# Designing a minibinder against prefoldin subunit 1

The binder covers a surface of prefoldin subunit 1 made of a pair of beta strands, their adjoining loops and the neighbouring helices. The strands offer backbone hydrogen bonds and several nonpolar side chains, while the helices mix nonpolar, polar and charged groups.

Target sequence: MAAPVDLELKKAFTELQAKVIDTQQKVKLADVQIEQLNRTKKHAHLTDTEIMTLVDETNMYEGVGRMFILQSKEAIHNQLLEKQKIAEEKIKELEQKKSYLERSVKEAEDNIREMLMARRAQ

Starting binder, 90 residues: GEEFVLRTDENGRPYLVPEDSFDGDFRSLSRAEALSLGDFVRRYGPVFRLFITPEGQNAYAAVRYDADRDELIVAYSDEDGAEEFIYPLN

Folding the sequences together gives this model.
């Protein structure tokens, strides 16, 4: 009876199947998050472009709750640039996470293929 | 209201508070709100707001005054698009 060898290979296939499903879900979530971040970047850029049409010394008041806070055109520009930068950094992290997940599945697939080849060679 | 009070926040930044406090998103102003905001914008300058919509989107609204037409113009945008709202003051 070859149960110990069959059980090890069966366990590896079961773990790979779970890993593929988990990875597909994580990649799909990352793609949704990247799309949301790209929309945030685009809107922040558009907003910055609209503000840049104002005269350089225009006093602007930011409505925060029930208050109007004096803001410079430059301060708001810097806030919008920072928002874009943060979104870019998050997108980069998500893309790296996707790449890692894809490699991890590929490595697990390759390991199982090696197990099969080794068993058949004997 | 007619009066604005200059105040300083906890970080030392100056701000103005209108008599009839306004915390909306400028897209749906009542007549009274438009007149009050119009008095502020004519006196002190343009007003804008960066906020998150109920749908969870980043949004921007800016209010300026058009002296030729005596109108407030609200330029609104979110992640889906942009729109203008016009409030005559006369």
């Amino acid at each position: 009876m070859a149960a110990p060898v069959d059980l090890e290979l069966k366990k590896a296939f079961t773990e790979l199947q779970a890993k593929v499903i988990d990875t597909q879900q994580k990649v799909k979530l990352a793609d949704v998050q990247i799309e949301q971040l790209n929309r945030t970047k685009k809107h922040a850029h558009l907003t910055d472009t609209e503000i840049m049409t104002l005269v350089d010394e225009t006093n602007m008041y930011e409505g925060v709750g029930r208050m109007f806070i004096l803001q410079s055109k430059e301060a708001i520009h810097n806030q919008l640039l920072e928002k874009q930068k943060i979104a870019e950094e998050k997108i980069k992290e998500l893309e790296q996470k996707k790449s890692y997940l894809e490699r991890s599945v590929k490595e697990a697939e390759d390991n199982i293929r090696e197990m099969l080849m080794a068993r058949r060679a004997q | 209201g007619e009066e604005f009070v200059l105040r300083t926040d906890e970080n030392g930044r100056p701000y103005l508070v209108p008599e009839d406090s306004f915390d909306g998103d400028f897209r749906s102003l009542s007549r009274a709100e438009a007149l009050s905001l119009g008095d502020f914008v004519r006196r002190y300058g343009p007003v804008f707001r960066l906020f998150i919509t109920p749908e969870g989107q980043n949004a921007y609204a800016a209010v300026r005054y058009d002296a030729d037409r005596d109108e407030l113009i609200v330029a609104y945008s979110d992640e889906d698009g942009a729109e203008e709202f016009i409030y005559p003051l006369n």

All structures and binding outcomes here are computed, and none is measured. Each trial makes one or more substitutions in the template, meaning the best design so far. Substitutions always refer to the binder, and target residues are identified as such.

## Trial 1: F22E

Problem: Phe22, in a binder loop, only grazes target Gly65. After F22E, does the binder attach better?

Solution: No, it is predicted to attach far less well, and no reliable pose emerges. So slight a contact does not explain the loss; the ring may instead support the loop's shape. The template stays.

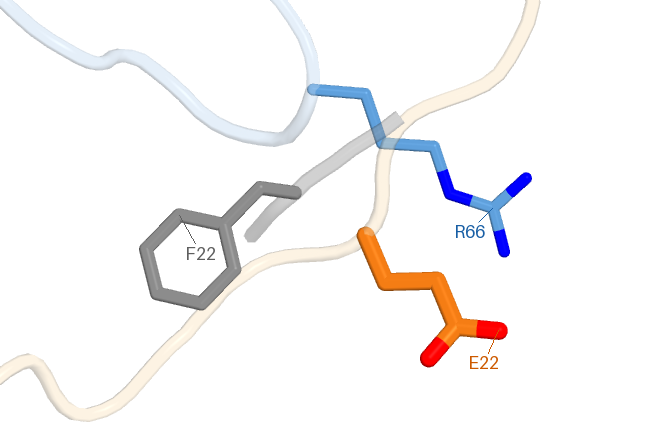
F22E overlaid on the earlier pose near target Arg66, with the old side chain gray, the new one orange and the target blue. These views use one predicted model apiece and draw its polar contacts as dashes; some don't hold up in repeat predictions, and the text doesn't count them.

## Trial 2: E19P

Problem: The binder's loop residue Glu19 has no lasting target contact. With E19P, would the complex be more or less stable?

Solution: More stable, by prediction. The backbone of Pro19 hydrogen-bonds to target Arg66, and nearby contacts rearrange, bringing binder Pro18 against that arginine. Proline restricts the backbone and may hold the loop in a suitable shape. This variant becomes the template.

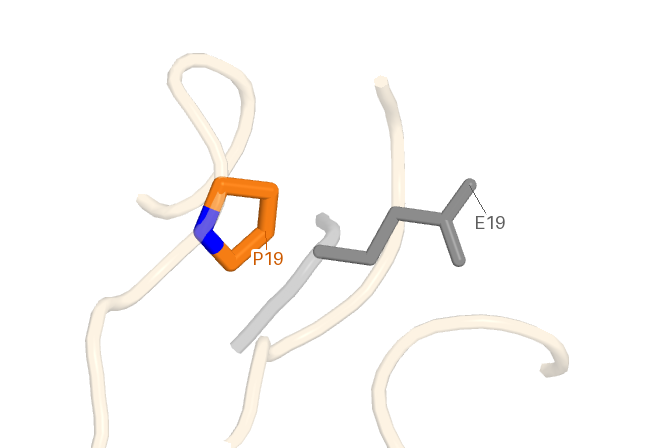
E19P, with the old binder overlaid on the new pose and no target residue near enough to draw.

## Trial 3: F48V and Y60S

Problem: On the binder's third strand, Phe48 touches target Met60, Tyr61, Glu62 and Ile76. On its fourth, Tyr60 rests against target Thr47 and Ile51. After F48V and Y60S, is binding more or less avid?

Solution: Less avid, the model suggests. Val48 still touches target Met60, with its backbone bonds shifted along the strand, while Ser60 scarcely reaches the helix. Losing two rings probably leaves the surface underfilled, though their effects cannot be separated. Neither substitution is kept.

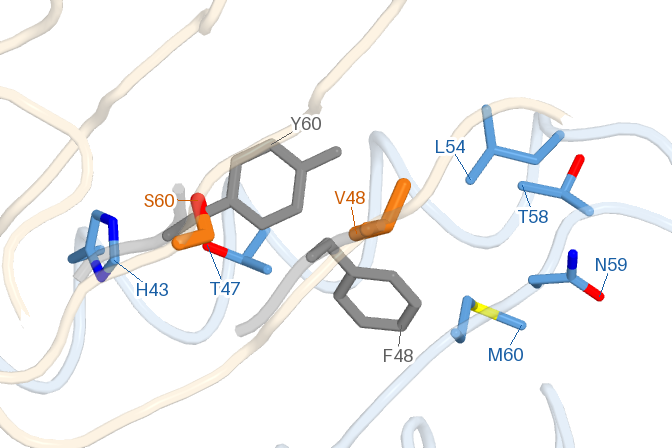
F48V and Y60S, with the old binder overlaid on the new pose, near target His43, Thr47, Leu54 and Met60.

## Trial 4: N58E and A59K

Problem: On the binder's fourth strand, Asn58 hydrogen-bonds to target Lys83, and Ala59 brushes target His43. What do N58E and A59K mean for target engagement?

Solution: Much weaker engagement is predicted, with no dependable pose from which to read contacts. Either new charge might disturb the strand or its fit against the helices. The template is unchanged.

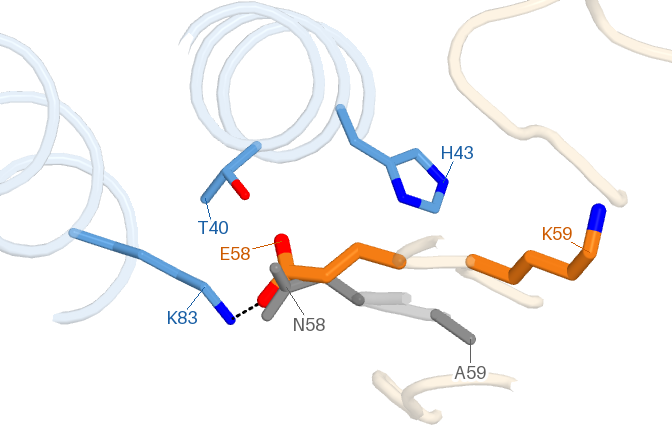
N58E and A59K with target Thr40, His43 and Lys83.

## Trial 5: F22E and E79Y

Problem: Binder Phe22 now lies against target Phe68. Glu79, in another binder loop, touches target Arg39 and His43 and hydrogen-bonds to Thr40. How do F22E and E79Y alter the interaction?

Solution: The predicted interaction is greatly diminished, and the binder cannot be placed reliably. F22E alone has this effect in trial 1, so it may suffice here, leaving the role of E79Y unclear. Both are set aside.

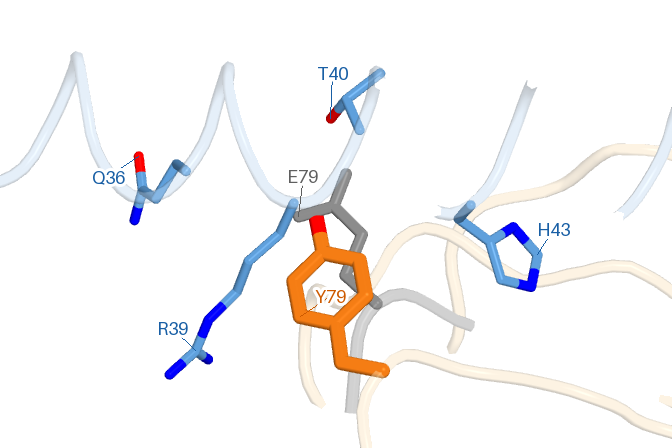
E79Y with target Gln36, Arg39, Thr40 and His43.

## Trial 6: L16I and A75R

Problem: Leu16, on the binder's second strand, touches target Phe68 and pairs with its backbone. Ala75, on the fifth, skims target Glu50. After L16I and A75R, does the binder attach better?

Solution: Yes, it is predicted to attach far better. Ile16 keeps those contacts and adds target Tyr61, while binder Arg13 and Pro14 engage target Ile69 and Leu70, respectively. Isoleucine favors strand geometry and may steady this pairing. Arg75 only skims target Glu50, although their opposite charges could help. Neither substitution is isolated, and both enter the template.

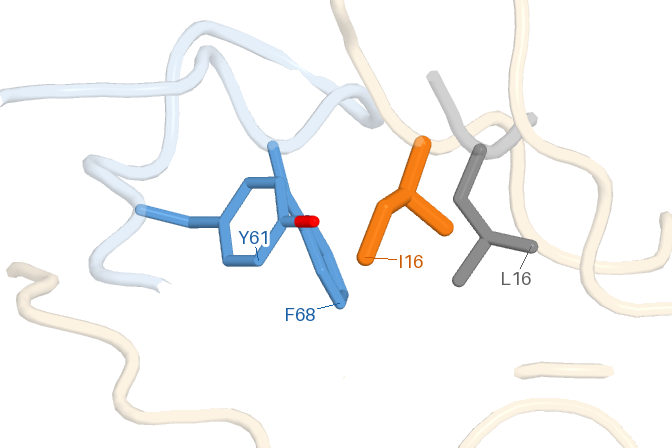
L16I with target Tyr61 and Phe68.

## Trial 7: P18V and D78H

Problem: The binder's loop residue Pro18 leans on target Arg66, and its fifth-strand Asp78 grazes target His43. With P18V and D78H, would the complex be more or less stable?

Solution: Much less stable, in the model. Val18 touches target Arg66 and Phe68, and His78 remains peripheral, but contacts with target Glu57 and Leu80 disappear. Losing proline's rigidity may cost more than the added packing returns, though D78H could contribute. The template stays.

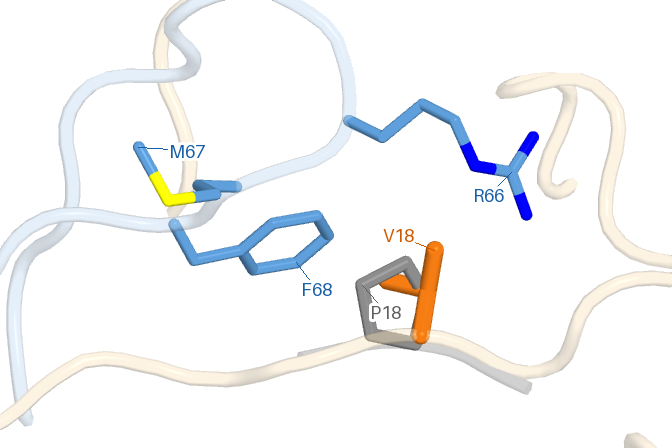
P18V with target Arg66, Met67 and Phe68.

## Trial 8: P14V and N58L

Problem: Pro14, on the binder's second strand, touches target Leu70 and bonds to its backbone. Binder Asn58 touches and hydrogen-bonds to target Lys83. After P14V and N58L, is binding more or less avid?

Solution: Apparently neither; predicted binding is about the same. Val14 preserves both contacts, while Leu58 gives up target Lys83 and makes a backbone hydrogen bond to target His43. The lysine bond therefore seems replaceable. Neither substitution is carried forward.

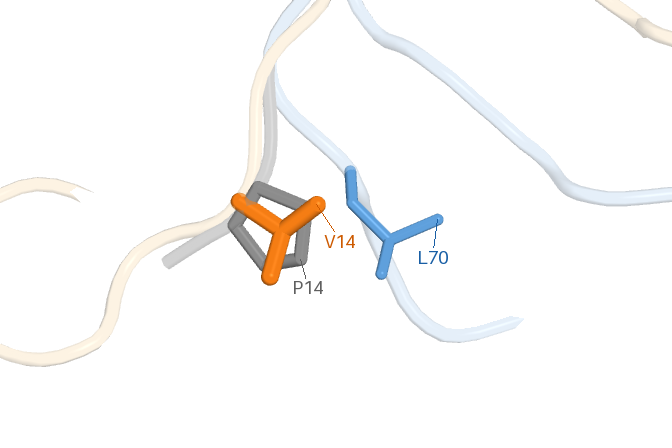
P14V with target Leu70.

## Trial 9: P46Q and E79Y

Problem: The binder's loop residue Pro46 touches target Glu57 and Thr58 and pairs with the Asn59 backbone. Binder Glu79 touches target His43 and hydrogen-bonds to Thr40. What follows for engagement from P46Q and E79Y?

Solution: Far weaker engagement is expected. Gln46 hydrogen-bonds to target Thr58 and Tyr79 to target Thr40, so the contacts offer little explanation. A looser loop, or the loss of negative charge near target Arg39, may be responsible. The template is retained.

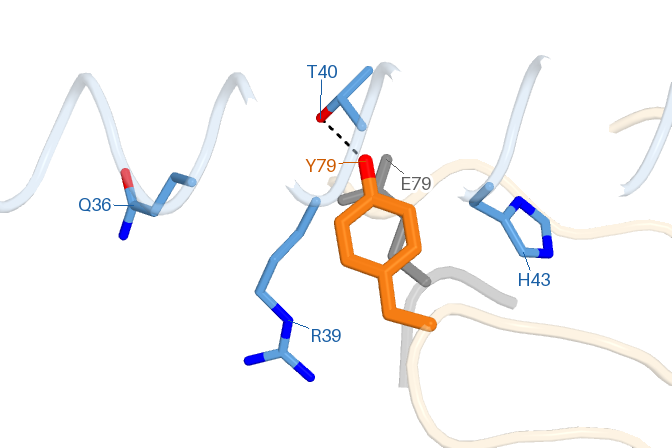
E79Y beside target Gln36, Arg39, Thr40 and His43.

## Trial 10: P18L and F40S

Problem: Binder Pro18 rests on target Arg66, while Phe40, in the binder's helix, just reaches target Tyr61. How do P18L and F40S alter the interaction?

Solution: The computed interaction is sharply diminished. Leu18 adds a backbone bond to target Arg66 and contact with Phe68, but Ser40 makes no lasting contact, and binder Pro46 loses its bond to target Asn59. As in trial 7, removing proline may unsettle the loop, although F40S is not excluded. Both are dropped.

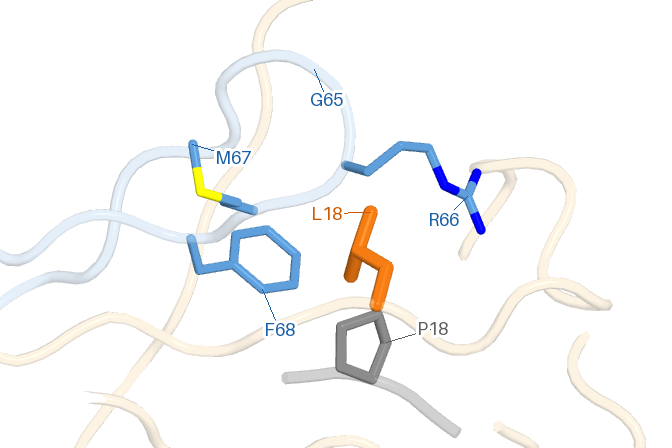
P18L with target Gly65, Arg66, Met67 and Phe68.

## Trial 11: P46Y and N58E

Problem: Binder Pro46 meets target Glu57, Thr58 and Asn59, and binder Asn58 bonds to target Lys83. With P46Y and N58E, would the complex be more or less stable?

Solution: Far less stable, by prediction. Tyr46 reaches target Leu54 and Glu58 forms a salt bridge with target Lys83, yet binder Val47 and Phe48 lose contacts, including a backbone bond. Tyrosine may displace the adjoining strand, but N58E also features in the loss in trial 4. The template stays.

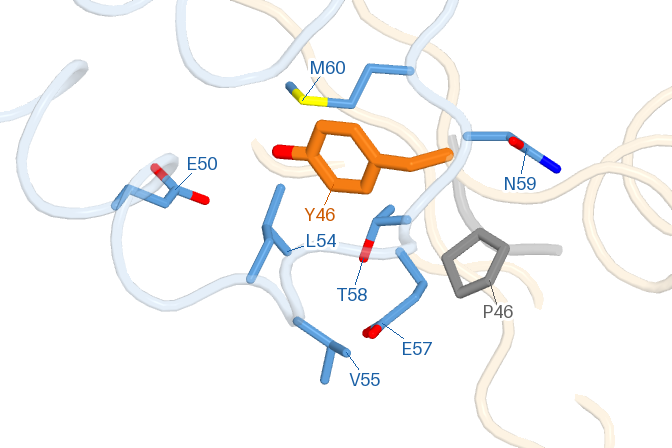
P46Y with target residues including Leu54, Glu57, Thr58 and Asn59.

## Trial 12: F40Q and R49L

Problem: Binder Phe40 grazes target Tyr61, and Arg49, on the binder's third strand, lies against target Phe68. After F40Q and R49L, does the binder attach better?

Solution: Yes, it is predicted to attach better. Leu49 touches both target Tyr61 and Phe68, while Gln40 has no persistent contact. A nonpolar side chain probably suits these two rings better than a charged one, although this trial does not separate the substitutions. Both join the template.

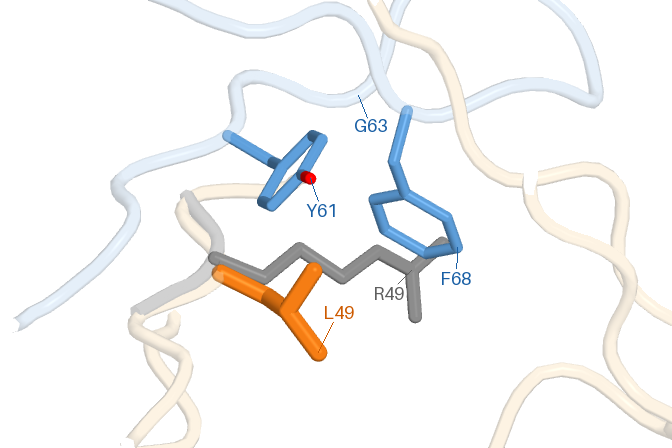
R49L with target Tyr61, Gly63 and Phe68.

## Trial 13: Y15F and L49F

Problem: Tyr15, on the binder's second strand, covers target Met67 and Ile69, and binder Leu49 touches target Tyr61 and Phe68. After Y15F and L49F, is binding more or less avid?

Solution: Neither, it seems; modelled binding is essentially unchanged. Each phenylalanine keeps its predecessor's partners, suggesting that position 15 can do without a hydroxyl and position 49 accepts a larger nonpolar group. The template is kept as it is.

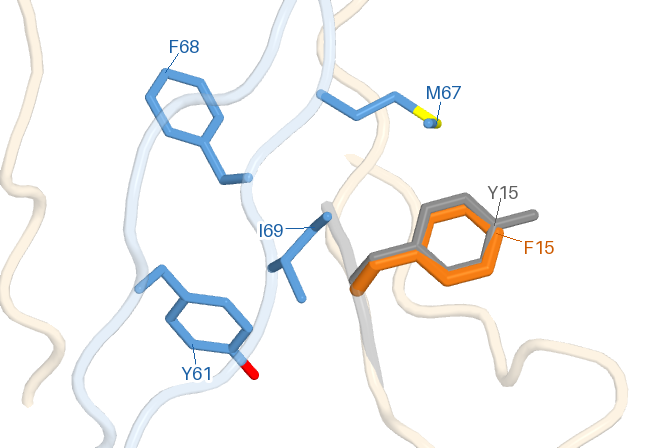
Y15F with target Tyr61, Met67, Phe68 and Ile69.

## Trial 14: L50I and D78G

Problem: Leu50, on the binder's third strand, makes backbone bonds with target Tyr61 and Gly63. Binder Asp78 brushes target His43. What do L50I and D78G mean for engagement?

Solution: Little or no change is predicted. Ile50 retains the bonds and adds contacts with target Glu62, Ile76 and Leu80, while Gly78 stays marginal. The preserved backbone pairing may matter more than the extra packing. Neither substitution is adopted.

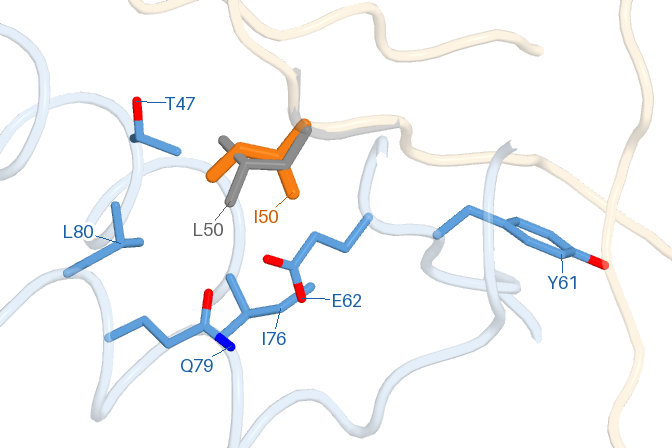
L50I with target residues including Tyr61, Glu62, Ile76 and Leu80.

## Trial 15: F51V and Y60R

Problem: Phe51, on the binder's third strand, touches target Phe68, and binder Tyr60 lies on target Thr47 and Glu50. How do F51V and Y60R alter the interaction?

Solution: The interaction is diminished in the model. Val51 hardly reaches target Phe68. Arg60 hydrogen-bonds to target Thr47 and forms a salt bridge with Glu50, but bonds to target Lys83 and His43 are lost elsewhere. The new polar contacts seem not to repay the loss of aromatic packing at one or both positions. The template stays.

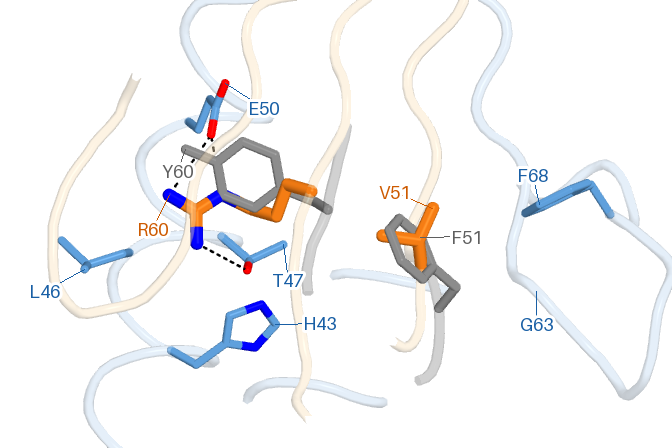
Y60R and F51V with target residues including Leu46, Thr47, Glu50 and Phe68.

## Trial 16: Q40F and F85H

Problem: Neither Gln40, in the binder's helix, nor Phe85, on its sixth strand, keeps contact with the target. After Q40F and F85H, does the binder attach better?

Solution: No, it is predicted to attach about as before, and neither new residue makes a lasting contact. Since restoring Phe40 appears to matter little, R49L is the likelier source of the gain in trial 12. The template is unchanged.

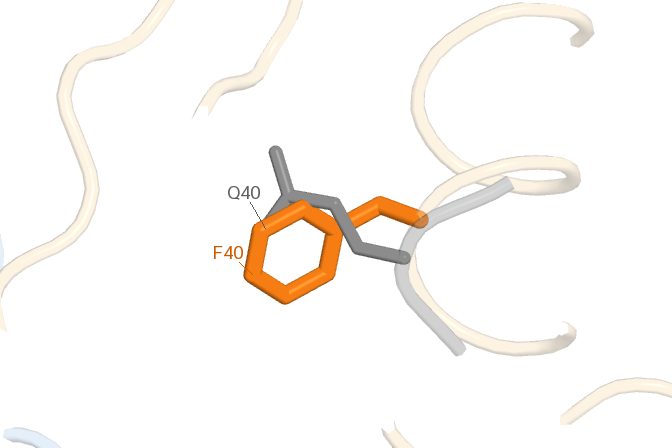
Q40F, with no target residue near enough to draw.

## What this target wants from a binder

The best design comes from trial 12 and carries L16I, E19P, F40Q, R49L and A75R. It is predicted to bind far better than the start, with a confidently modelled interface.

Final sequence: GEEFVLRTDENGRPYIVPPDSFDGDFRSLSRAEALSLGDQVRRYGPVFLLFITPEGQNAYAAVRYDADRDELIVRYSDEDGAEEFIYPLN

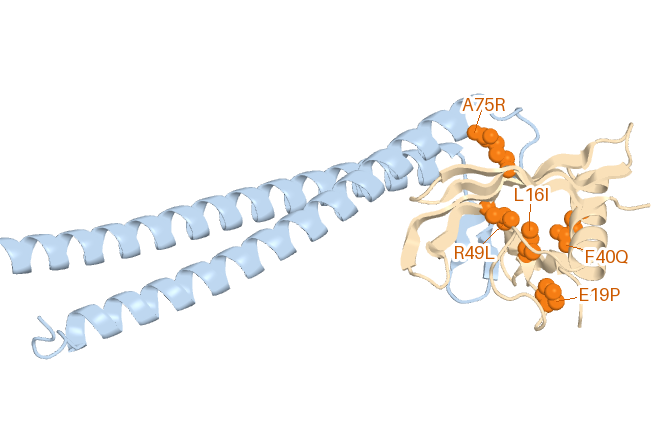
The final complex, with the target pale blue, the binder pale orange and side chains that differ from the start as orange spheres.

The predictions favor backbone pairing along both target strands: binder positions 14 and 16 with target Leu70 and Phe68, and positions 46, 48 and 50 with target Asn59, Tyr61 and Gly63. Nonpolar side chains surround these bonds, with binder Ile16, Leu49 and Phe51 around target Tyr61 and Phe68, and a ring at position 15 over target Met67 and Ile69.

Against the target's helical surface, the favored binder keeps aromatic residues at 48 and 60. Its Glu79 hydrogen-bonds to target Thr40, its Ser77 to target His43, and its Arg75 forms a salt bridge with target Glu50 in the final model. In the binder's loops, the predictions favor Pro19 and Phe22, each tested alone, and prolines at 18 and 46, tested only in paired substitutions.

They disfavor glutamate at 22 and, on paired evidence, glutamate at 58, tyrosine at 79 and small replacements for the interface rings. Extra contacts or salt bridges are not expected to help when they come at the cost of loop shape or strand pairing.